Mutations in a nanobody directed at sporulation protein YabP

The target was the bacterial sporulation protein YabP: MEEKVRVKRPHRLNMEDRKRIDFTGITDVVSFDPVKVVLESDYGHITIKGEGLHVNRLSVEKGELDLDGRVDSVCYSEAGMKNKQDSFMSRLLR

The starting nanobody, numbered sequentially along its chain, was: QVQLVESGGGLVQPGRSLRLSCAASGYVSSNGFKAWYRQAPGKQRELVASIVGGQPIDYADSVKGRFTISRDNGKNTVYLQMNSLKPEDTAVYYCNVILGSYWGQGTQVTVSS

All structures and outcomes were computational predictions, untested by experiment.

1. The first mutant, L99V/G100A, altered the binder's CDR3, where Leu99 lay against target Ile26, Thr27, Asp28 and Val60, and Gly100 grazed Val60. Its predicted affinity for the target decreased sharply. Val99 reached only Asp28 and Ala100 made no lasting contact, suggesting that valine was too short for this patch, although the mutations were not separated.

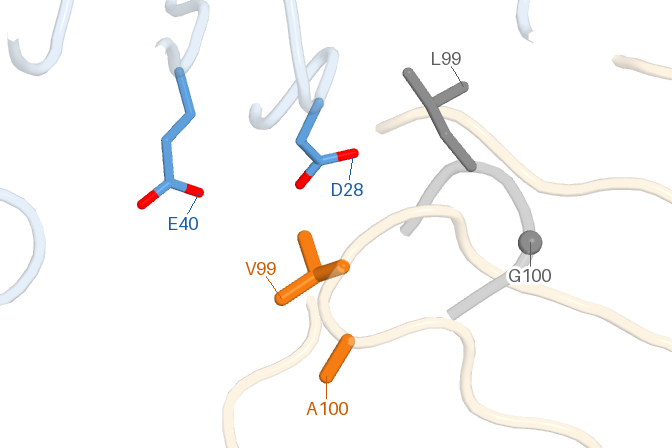
L99V/G100A near target Asp28 and Glu40, with the old binder overlaid on the new pose, old side chains in gray, new ones in orange and target residues in blue. Each close-up shows one of several predicted models, with close polar atoms joined by dashes; the text counts only contacts that most of the models share.

2. In G32E/I98P/Y102L, binder Gly32 had brushed target Val29, Val30 and Ser31, Ile98 had rested on Asp28, and Tyr102 had lacked a steady partner. With these mutations, recognition of the target was predicted to deteriorate severely. The mutant could not be placed reliably; crowding by glutamate or distortion of CDR3 by proline might have contributed.

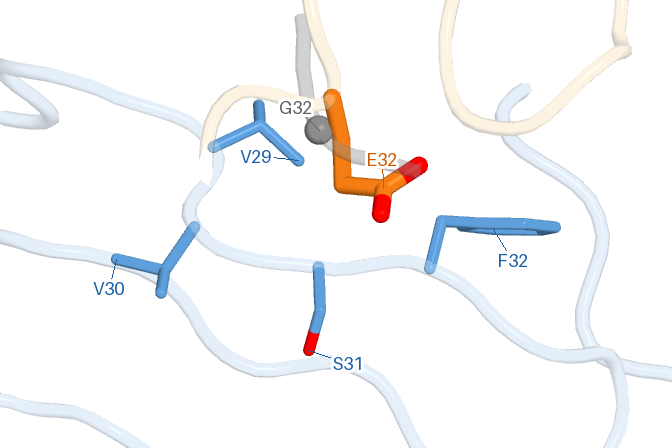
G32E with target Val29, Val30, Ser31 and Phe32.

3. G32L changed only that CDR1 glycine, which skimmed the target strand from Val29 to Ser31. The mutant showed much poorer predicted binding. No dependable pose emerged, but the result suggested that this position lacked room for a large side chain or needed the backbone freedom of glycine.

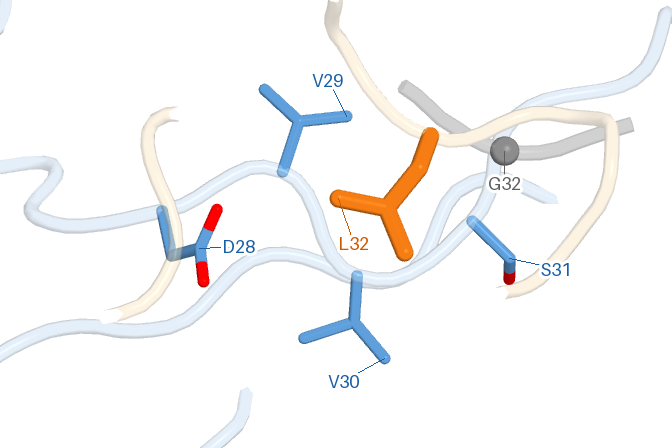
G32L with target Asp28, Val29, Val30 and Ser31.

4. V52Y enlarged a CDR2 valine that sat against target Phe32 and Val55. Applied to the running best, still the starting design, it strongly disfavored modelled binding. The mutant's placement was uncertain, possibly because tyrosine was too large for a hydrophobic site that accommodated valine.

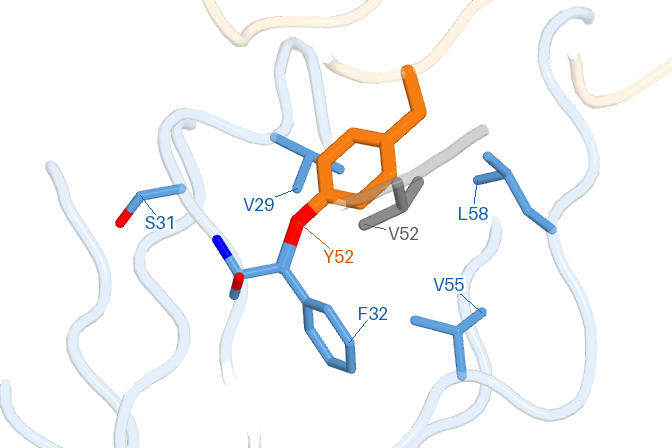
V52Y with target residues including Phe32, Val55 and Leu58.

5. Y27L/N31I replaced binder Tyr27, in slight contact with target Met81, and Asn31, which leaned on Ser31 and hydrogen-bonded to the Phe32 backbone through both its main chain and its side chain. Predicted affinity fell steeply, and no trustworthy pose was obtained. Isoleucine's inability to form the side-chain bond offered one explanation, though Y27L may also have mattered.

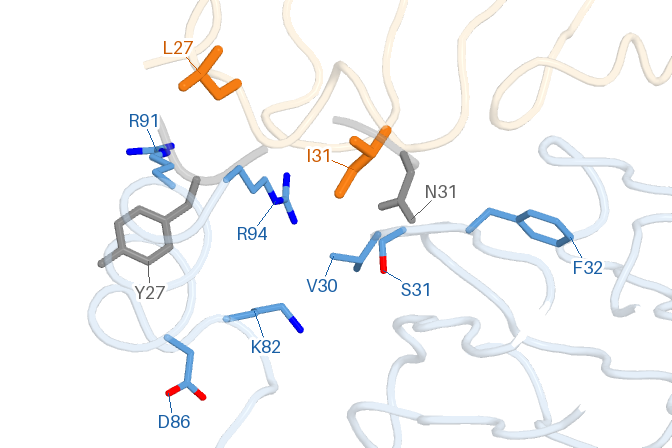
Y27L/N31I with target residues including Val30, Ser31 and Phe32.

6. G100K put lysine in place of the CDR3 glycine that grazed target Val60. Recognition was expected to deteriorate with this mutation. Lys100 found no stable partner, even with target Glu61 nearby, so its flexible, charged side chain apparently added nothing useful.

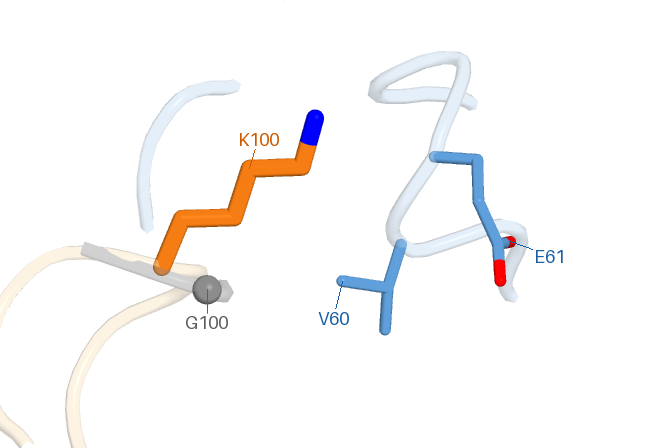
G100K with target Val60 and Glu61.

7. F33M/G53F/L99Y involved all three binder loops. Phe33 had shared a backbone hydrogen bond with target Val29 and pressed against Leu58 and Val60, Gly53 had brushed Phe32, and Leu99 had covered Ile26, Thr27, Asp28 and Val60. The mutant showed far poorer computed binding. Without a reliable pose, the loss could not be traced to any single mutation.

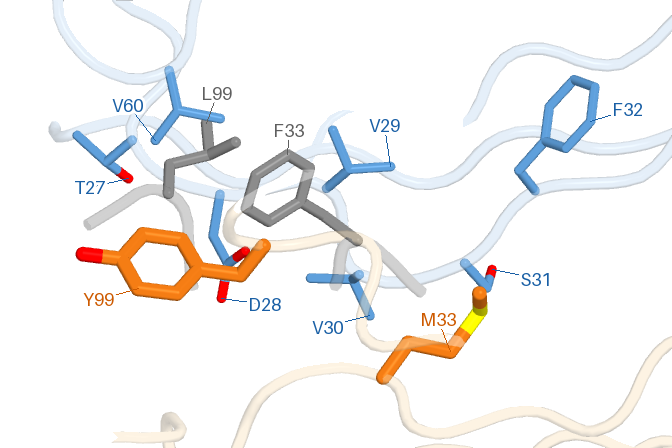
F33M/L99Y with target Thr27 through Phe32 and Val60.

8. N31I/F33I/I57Y replaced binder Asn31 and Phe33, hydrogen-bonded to target Phe32 and Val29 respectively, and Ile57, which touched target Val55. On the running best, the combination heavily disfavored predicted binding. The bound arrangement was unresolved. Losing the asparagine amide and the phenyl ring could have loosened CDR1, but an effect of Tyr57 could not be excluded.

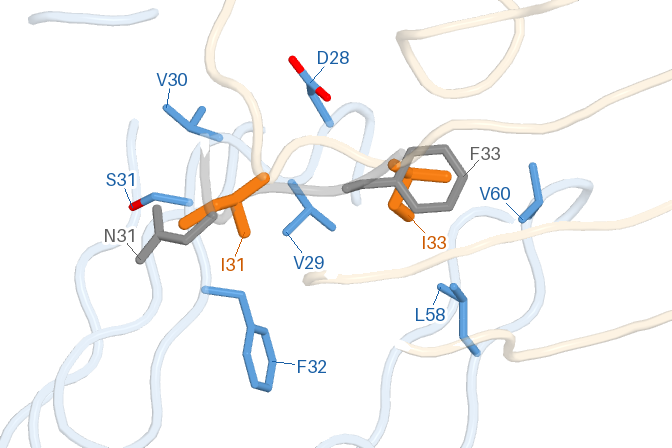
N31I/F33I with target Asp28 through Phe32, Leu58 and Val60.

9. S29F removed a CDR1 hydroxyl that hydrogen-bonded to the backbone of target Val30. The mutant's predicted affinity decreased. The pose shifted, Phe29 made no persistent contact, and binder Ser30 took over the bond to Val30. Since that bond was replaced, the cost more likely came from accommodating the bulky ring.

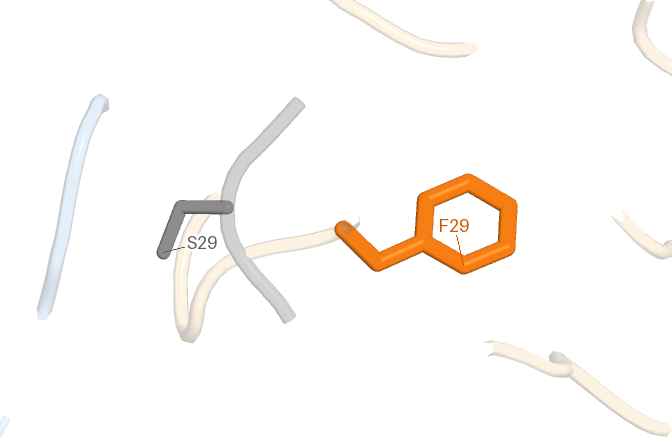
S29F, with the old binder overlaid on the new pose and no target residue near enough to draw.

10. I98A/L99F shortened binder Ile98, which touched target Asp28, and enlarged Leu99, which touched Ile26, Thr27, Asp28 and Val60. Recognition was predicted to improve, and the mutant became the running best. Ala98 still met Asp28, while Phe99 kept the leucine's partners and added Val29 and Leu58. Elsewhere, binder Asn31 settled against target Phe32, and Ser29 lost its bond to Val30. Broader hydrophobic coverage by the ring plausibly helped, although Ala98 may have contributed.

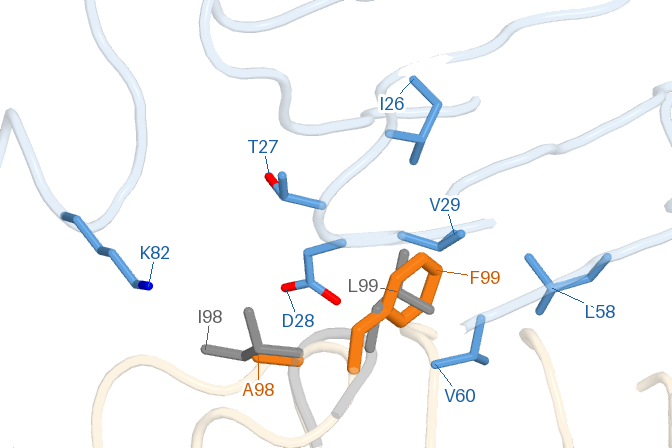
I98A/L99F with target residues including Ile26 through Val29, Leu58 and Val60.

11. F99W further enlarged the binder ring that spanned target Ile26 through Val29, Leu58 and Val60. The mutant showed much poorer modelled binding. Trp99 retained those partners and reached Gly63, and binder Ser29 regained its bond to Val30, but Ala98 left Asp28. These contacts did not readily explain so large a loss; the indole may have fitted only with strain.

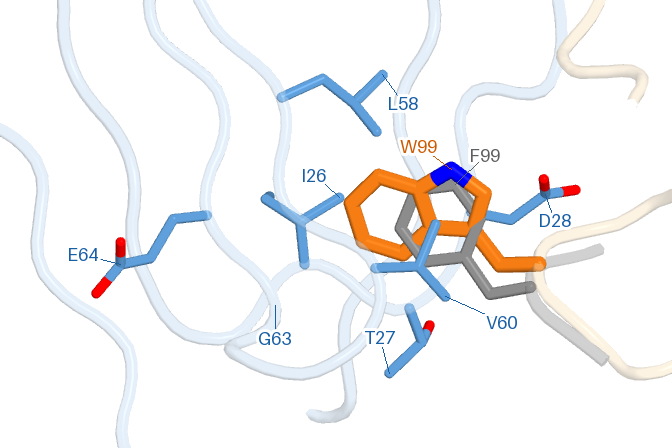
F99W with target residues including Asp28, Leu58, Val60 and Gly63.

12. S101K replaced a CDR3 serine that had no regular contact with the target. Applied to the running best, it favored predicted binding and was carried forward. Lys101 also lacked a steady partner, so the contacts left the gain unexplained.

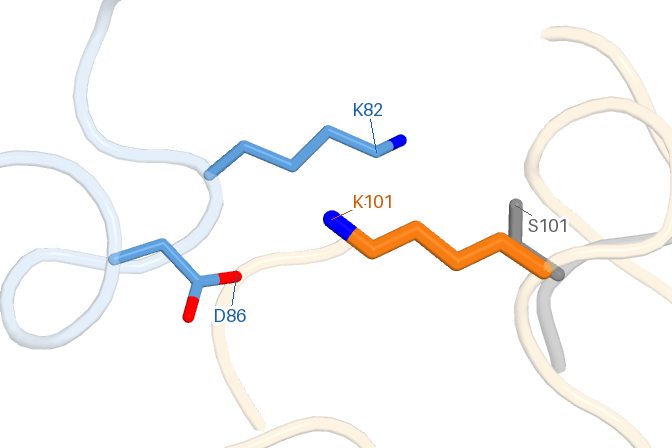
S101K with target Lys82 and Asp86.

13. P56V/D58E/G100Y changed binder Pro56 and Gly100, neither then in steady contact with the target, and binder Asp58, which grazed target Leu58. Predicted affinity increased, and all three mutations joined the running best. Val56 and Glu58 made no lasting contacts, whereas Tyr100 lay against the target's helical Val60 and Glu61. Binder Lys101 now rested on Thr27, hydrogen-bonded to its backbone and formed a salt bridge with Glu40, while Val52 lost target Val55. The tyrosine may have steadied CDR3 and positioned the lysine, but it was not tested alone.

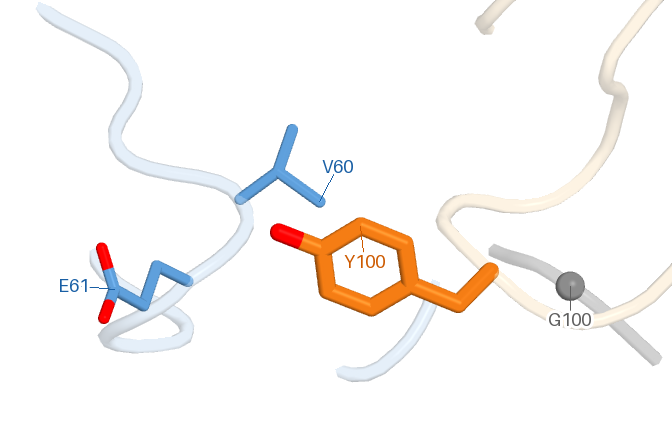
G100Y with target Val60 and Glu61.

14. Y27F/G32S/F33L altered CDR1, where Tyr27 had no steady partner, Gly32 skimmed target Val29 to Ser31, and Phe33 bonded to Val29 while touching Leu58 and Val60. Recognition was expected to deteriorate greatly. No credible pose resulted. Crowding at position 32 or loss of the ring at 33 would each have been consistent with earlier mutants.

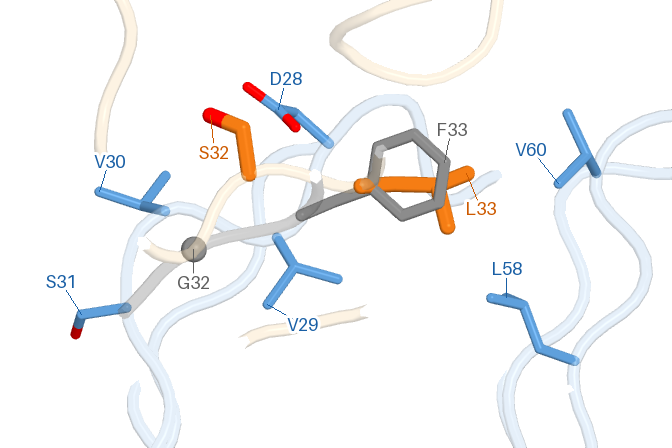
G32S/F33L with target Asp28 through Ser31, Leu58 and Val60.

15. F33Y/F99K changed both binder phenylalanines that met target Leu58 and Val60, with Phe99 also covering Ile26 through Val29. The mutant showed far poorer predicted binding. Tyr33 preserved its predecessor's contacts, but Lys99 held only Val60, adding a hydrogen bond to its backbone, and binder Lys101 lost Thr27. Exchanging a broadly packed ring for a charge at 99 seemed the likelier cause, though this was not isolated.

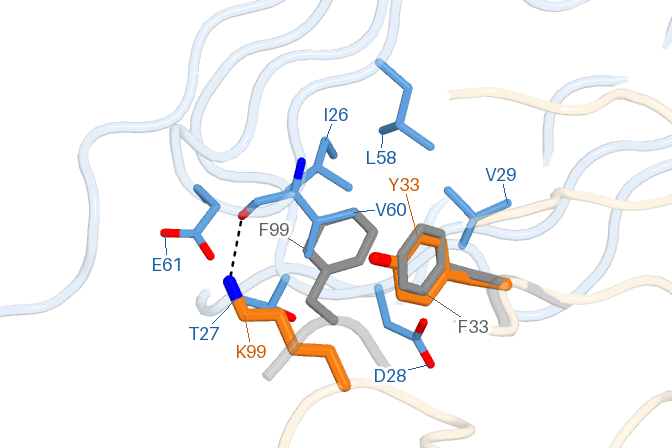
F33Y/F99K with target Ile26 through Val29, Leu58, Val60 and Glu61.

16. Q55V/Y100V replaced binder Gln55, which touched target Val55 and hydrogen-bonded to its backbone, and Tyr100, which lay on Val60 and Glu61. Applied to the running best, the pair disfavored computed binding. The binder's new Val55 had no stable contact, and Val100 only brushed target Val60. Valine was probably too short at both sites, and it offered no side-chain hydrogen bond.

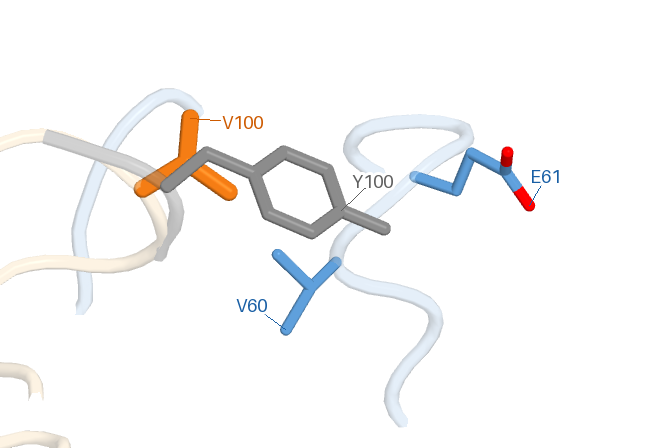
Y100V with target Val60 and Glu61.

The best design overall was mutant 13, which carried P56V/D58E/I98A/L99F/G100Y/S101K, had a confidently modelled interface and was predicted to bind far better than the starting nanobody: QVQLVESGGGLVQPGRSLRLSCAASGYVSSNGFKAWYRQAPGKQRELVASIVGGQVIEYADSVKGRFTISRDNGKNTVYLQMNSLKPEDTAVYYCNVAFYKYWGQGTQVTVSS

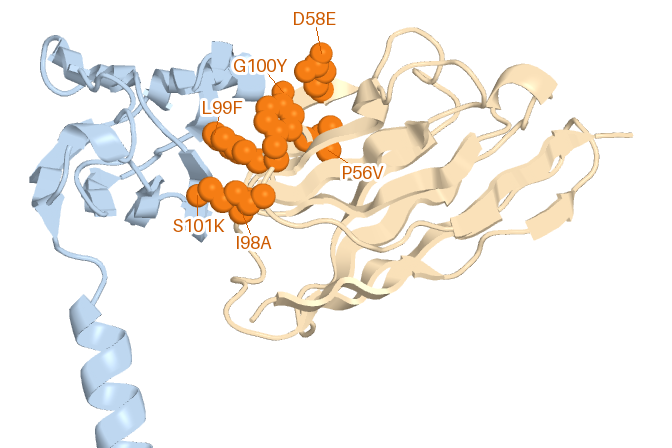
The final complex, with the target in pale blue, the binder in pale orange and side chains that differ from the start as orange spheres.

Taken together, the predictions favored a binder whose CDR1 paired with the target strand at Val29 and Phe32, using a hydrogen-bonding asparagine at 31, glycine at 32 and phenylalanine at 33. In CDR2 they favored a compact Val52 against target Phe32, with polar Gln55 and hydrophobic Ile57 against target Val55. In CDR3 they favored a small Ala98 beside Phe99, whose ring bridged the target strand and Val60, followed by an aromatic Tyr100 on the helix and a positive Lys101 within reach of target Thr27 and Glu40. Support for the choices at binder positions 31, 33, 55, 57 and 98, and for Tyr100, came only from combined mutations. The predictions disfavored bulky replacements at binder positions 29, 32 and 52, tryptophan at 99 and lysine at 100, as well as combinations that put valine, tyrosine or lysine at 99.